# Editing a minibinder against an N-acetyltransferase

The target is the [ribosomal protein bS18]-alanine N-acetyltransferase of Flexilinea flocculi.

Target sequence: MIPEDISEVFRIDAQTAALYWPESSYHFETERNDASRCWVAVNENGSILGFLILWLIVDEIHVANFAVHPEYQNQGIGTALLIHGLINAWEEGARVSFLEVRASNLSAIHIYQKLGYEPVGIRKNYYQDNHEDAIMMNLESEAYTKIYNQQE

Starting minibinder, 70 residues: MDRVEELLAQVADRVDPLDLAEAARLARKLLAHPRELGKRPKIVLIAGIIEVEVDGELIAINPGYRPPAR

The target's site mixes acidic residues (Asp13, Asp34, Glu60), nonpolar ones (Trp21, Trp55, Ile57) and the basic Arg123. The binder meets it with helix 2, strand 3 and a C-terminal loop. All structures and binding outcomes here are computed predictions, not measurements. Each step is compared with the reference, the best design so far.

## Step 1: p.Leu18Met, p.Leu26Phe, p.Tyr65Phe

What follows from replacing two helix 2 leucines and removing a loop hydroxyl? The set is predicted to be neutral, so the reference stays. Met18 still rests against target Arg123, and Phe26 against target Ile57 and His62. Phe65 loses tyrosine's hydrogen bond to target Trp21 and its packing with Trp21 and Trp55, while binder Lys29 gains contact with target Ile57.

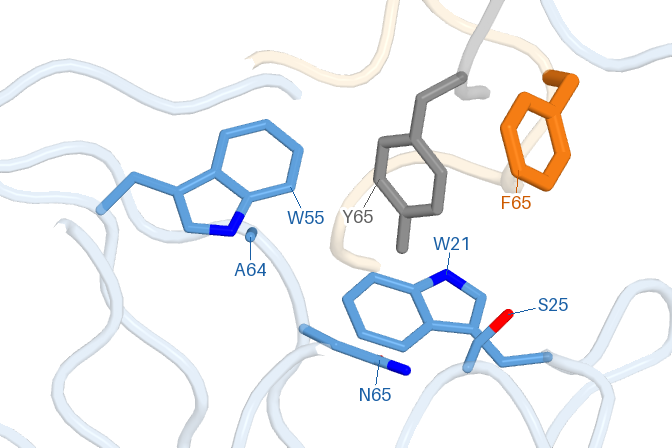
The p.Tyr65Phe edit, old side chain gray and new orange, with target residues including Trp21, Ser25 and Trp55 in blue. In every panel, a dashed line is a polar contact in that particular model; the text follows the consensus of the predictions, so the two can differ.

## Step 2: p.Asp19Gly, p.Arg35Tyr, p.Ile61Met

How do glycine and tyrosine in helix 2 fare alongside methionine in strand 3? The calculation disfavors them and cannot place the binder reliably. Arg35 and Ile61 make little contact, so the likelier cause is glycine, which removes Asp19's salt bridge to target Arg123 and may loosen the helix.

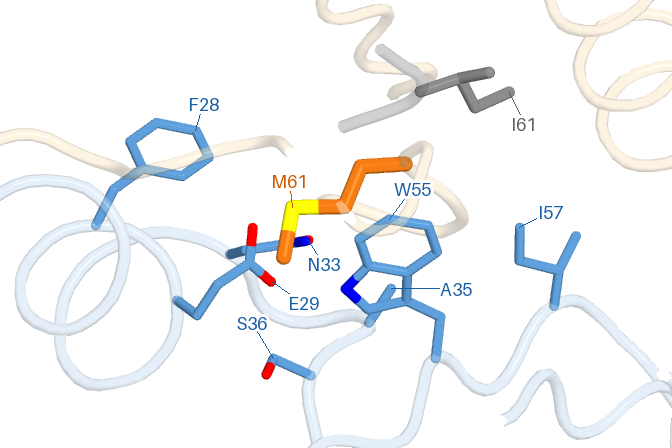
The p.Ile61Met edit, overlaid on the reference pose, near target Phe28, Trp55 and Ile57.

## Step 3: p.Glu57Gln, p.Ala60Gly, p.Arg70Phe

What if two strand 3 edits accompany an aromatic last residue? The modelled interaction gets weaker, with no dependable pose. In the reference, Arg70 forms a salt bridge with target Asp13 and hydrogen bonds with Thr16 and Asn65, which a phenyl ring cannot replace. Trimming Ala60, which lies against target Phe28 and Asn33, may also matter.

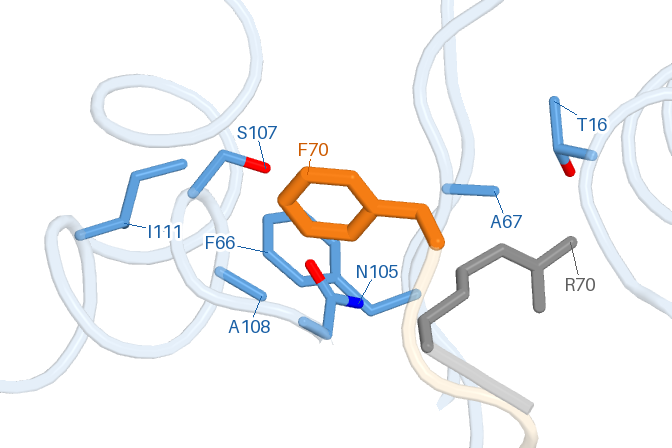
The p.Arg70Phe edit on the reference pose, near target Thr16, Phe66 and Asn105.

## Step 4: p.Glu22Ala, p.Arg25Phe, p.Leu58Gln

What happens when helix 2 sheds two charges and strand 3 gains a glutamine? This is predicted to be deleterious, leaving the binder's position uncertain. Glu22 and Arg25 both sit near target Glu60, so a possible repulsion disappears, but so does a salt bridge. Leu58, whose backbone bonds to target Asp34, changes too, so blame cannot be assigned.

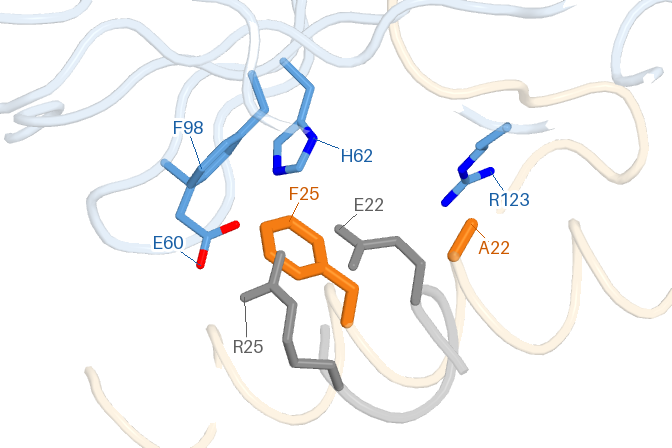
The p.Arg25Phe and p.Glu22Ala edits on the reference pose, near target Glu60 and His62.

## Step 5: p.Asn62Arg

Does a positive charge after strand 3 matter? The modelled interaction is essentially unchanged, and the edit is not kept. Neither asparagine nor arginine holds a lasting target contact here.

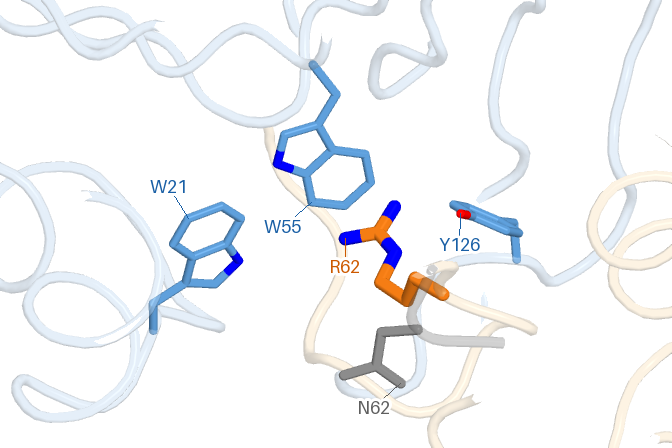
The p.Asn62Arg edit with target Trp21, Trp55 and Tyr126.

## Step 6: p.Leu18Gln, p.Leu26Tyr, p.Arg70Met

What about a more polar helix 2 and a terminal methionine? The combination is disfavored by the calculation, and no clear pose emerges. Methionine, like phenylalanine, cannot reproduce Arg70's polar side-chain contacts, though altered packing at the two leucine positions could contribute.

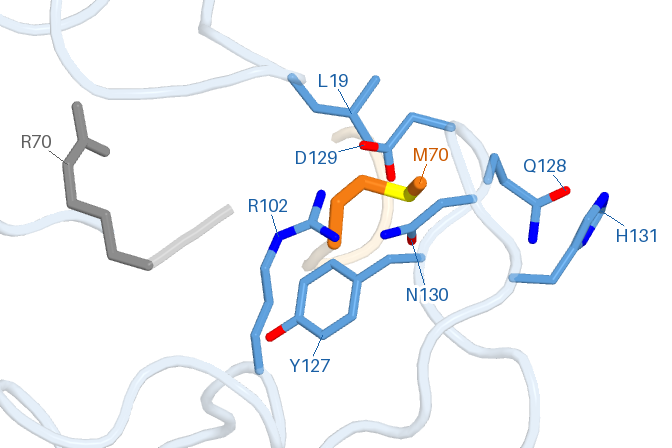
The p.Arg70Met edit on the reference pose, near target Arg102, Tyr127 and Asp129.

## Step 7: p.Arg25Met

Can methionine stand in for this helix 2 arginine? The swap is predicted to be deleterious, and the binder's placement becomes unreliable. Methionine is long but uncharged, so this lone edit suggests that the salt bridge to target Glu60 matters.

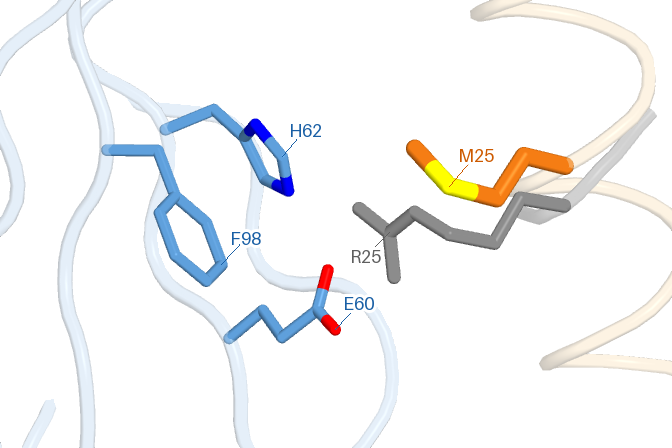
The p.Arg25Met edit with target Glu60, His62 and Phe98.

## Step 8: p.Arg40Glu

What does reversing a charge in the loop after helix 2 do? The modelled interaction gets stronger, and this design becomes the reference. Neither side chain consistently touches the target, so contacts do not explain the gain.

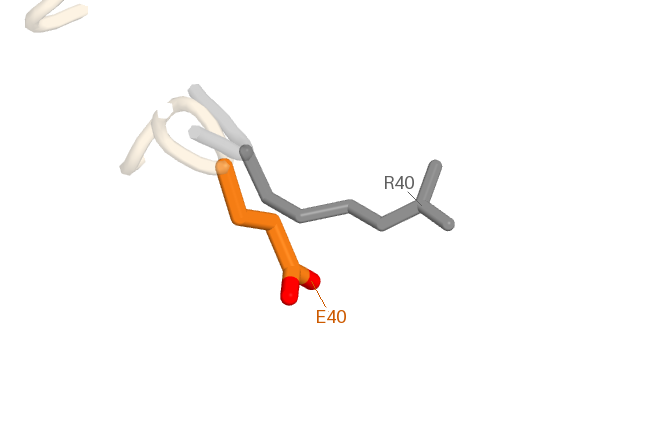
The p.Arg40Glu edit, with no target residue near enough to draw.

## Step 9: p.Asp19Tyr, p.Arg25Ser, p.Pro67Ile

How does the binder respond to replacing two helix charges and a loop proline? The modelled interaction gets much weaker, without a trustworthy pose. The side chains that bridge to target Arg123 and Glu60 go together, as does the proline lying against target Tyr126 and Tyr127. These losses plausibly add up.

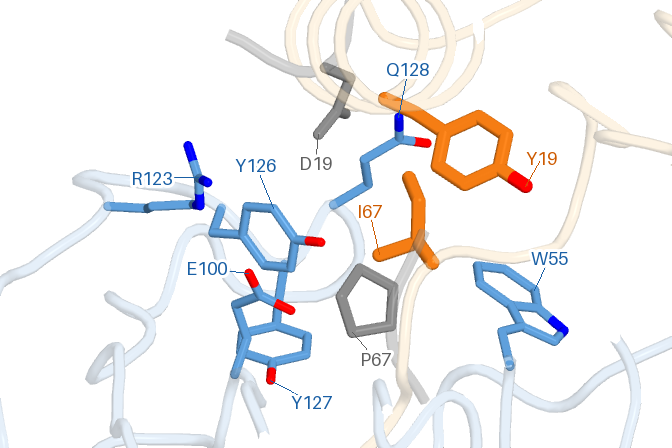
The p.Pro67Ile and p.Asp19Tyr edits with target Arg123, Tyr126 and Tyr127.

## Step 10: p.Arg25Asp, p.Glu51Asp

Does aspartate suit these helix 2 and strand 2 positions? The calculation strongly disfavors the pair and finds no convincing arrangement. Asp25 would put a negative charge near target Glu60, where arginine offers attraction. Glu51 pairs with target Arg32 in the reference, and the shorter aspartate may not reach.

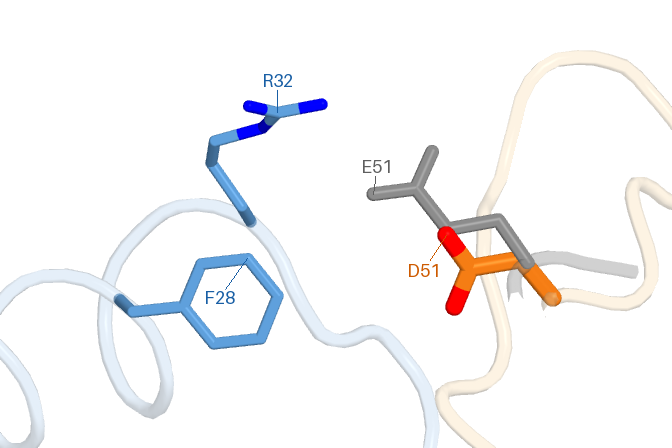
The p.Glu51Asp edit on the reference pose, with target Phe28 and Arg32.

## Step 11: p.Leu18Glu, p.Ile50Leu, p.Asn62Arg

What comes of an acid in helix 2, leucine in strand 2 and the loop arginine again? The trio is predicted to be beneficial and is carried forward. Glu18 keeps leucine's packing against target Arg123 and adds a salt bridge. That is the likeliest reason, since binder positions 50 and 62 make no stable contact, although the edit is not tested alone.

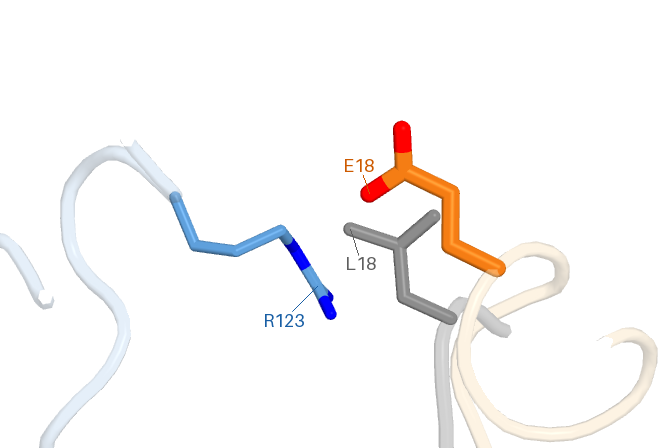
The p.Leu18Glu edit with target Arg123.

## Step 12: p.Pro34Leu, p.Ile59Thr

What if helix 2 loses a proline and strand 3 gains a threonine? Together they are favored by the calculation and join the reference. Thr59 keeps isoleucine's contact with target Ala35 but not Asp34, and Arg70 gains a hydrogen bond through its backbone to target Arg102. Binder position 34 stays off the interface, but removing proline may steady the helix.

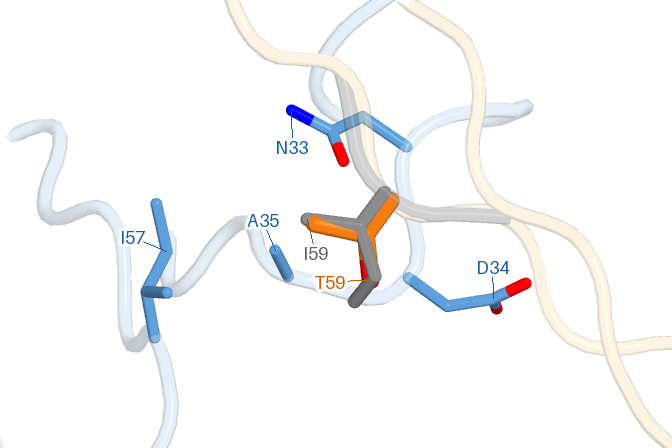
The p.Ile59Thr edit with target Asp34 and Ala35.

## Step 13: p.Arg66Glu, p.Ala69Val

How does the terminal loop take a charge reversal and a branched side chain? The modelled interaction gets weaker. Position 66 trades one like-charged target neighbor, Arg123, for another, Glu100, and loses contact with Tyr126. Ala69 in the reference makes backbone hydrogen bonds with target Ala18 and Leu19, whereas Val69 only grazes the target, perhaps because it is too bulky for that fit.

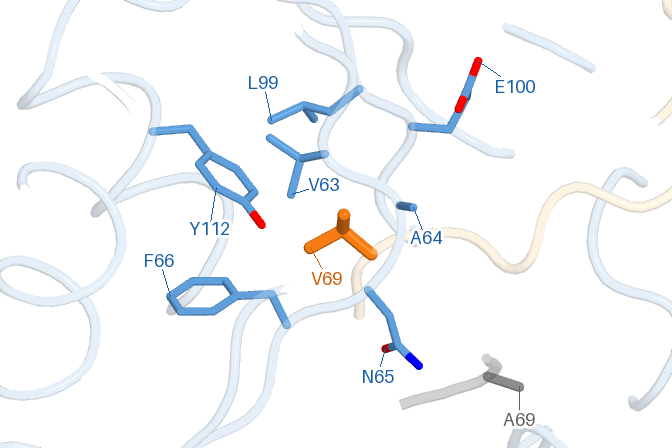
The p.Ala69Val edit, with the old binder laid onto the new pose, near target Asn65 and Glu100.

## Step 14: p.Leu30Ile, p.Arg66Glu, p.Ala69Val

What does a helix 2 isoleucine add to the same pair? The set is predicted to be strongly deleterious, and the pose is unresolved. Leu30 rests against target Val58, and branching nearer the backbone may disturb that packing or the helix, compounding the loop edits.

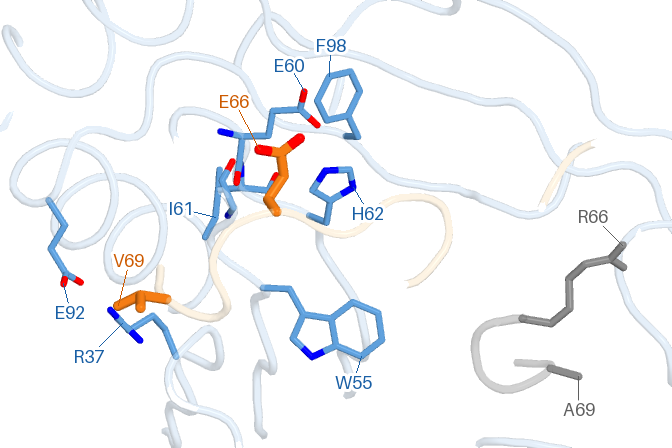
The p.Ala69Val and p.Arg66Glu edits on the reference pose, near target Trp55, Glu60 and His62.

## Step 15: p.Val11Ile, p.Val44Arg, p.Glu57Met

How do edits spread across helix 1, strand 1 and strand 3 fare? The calculation favors them, and all three are kept. Met57 lies against target Asp34 as glutamate does, but without a negative charge, which may ease repulsion. Binder positions 11 and 44 have no persistent target contact, though they could help indirectly.

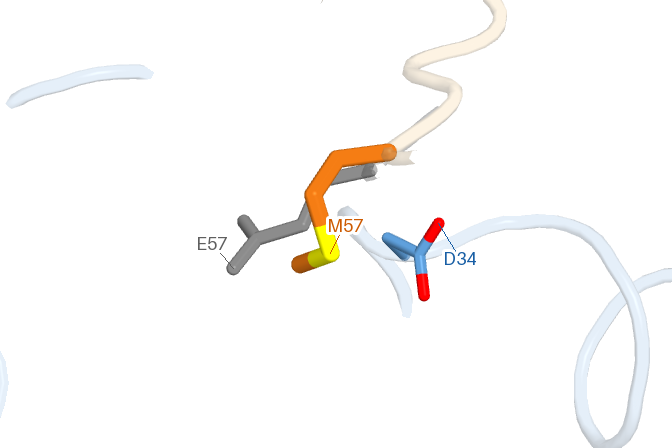
The p.Glu57Met edit with target Asp34.

## Step 16: p.Glu18Ala, p.Ala24Glu, p.Lys39Arg

What if a glutamate moves along helix 2 while a loop lysine becomes arginine? The modelled interaction gets weaker, so the reference stands. Ala18 loses the salt bridge and only brushes target Arg123. This probably explains the result, as binder positions 24 and 39 engage the target neither before nor after.

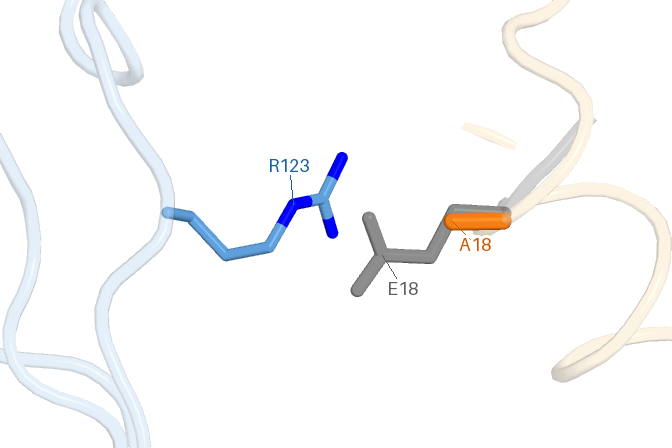
The p.Glu18Ala edit with target Arg123.

## The resulting design

The best design comes from step 15, and its predicted interaction is far stronger than the start's, with a confidently modelled interface. It carries p.Val11Ile, p.Leu18Glu, p.Pro34Leu, p.Arg40Glu, p.Val44Arg, p.Ile50Leu, p.Glu57Met, p.Ile59Thr and p.Asn62Arg.

Final sequence: MDRVEELLAQIADRVDPEDLAEAARLARKLLAHLRELGKEPKIRLIAGILEVEVDGMLTAIRPGYRPPAR

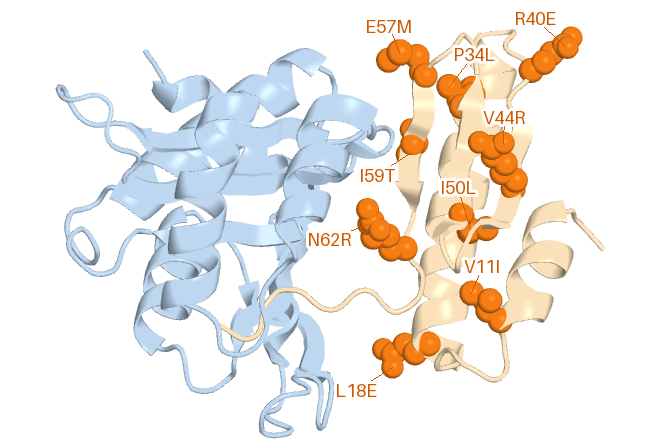
The final complex, target pale blue and binder pale orange, with side chains that differ from the start as orange spheres.

## What this target wants

The predictions favor complementary charges along binder helix 2: acids at positions 18 and 19 for target Arg123, and Arg25 for target Glu60. Arg25 has the clearest support, since every variant replacing it is disfavored, including a lone edit. Nearby, binder Lys29 bridges to target Asp59 and Glu60, and Leu26 covers target Ile57 and His62.

Strand 3 bonds through its backbone to target Asn33 and Asp34, and an uncharged residue appears to suit binder position 57. In the final model, binder Arg62 also pairs with target Glu29, although introducing it alone is predicted to be neutral.

In the terminal loop, the predictions favor keeping Pro67 against target Tyr126, a small residue at 69, and Arg70 for target Asp13, Thr16 and Asn65, though this evidence comes from combined edits. They argue against removing salt bridges, placing acids beside target acids, or crowding this loop.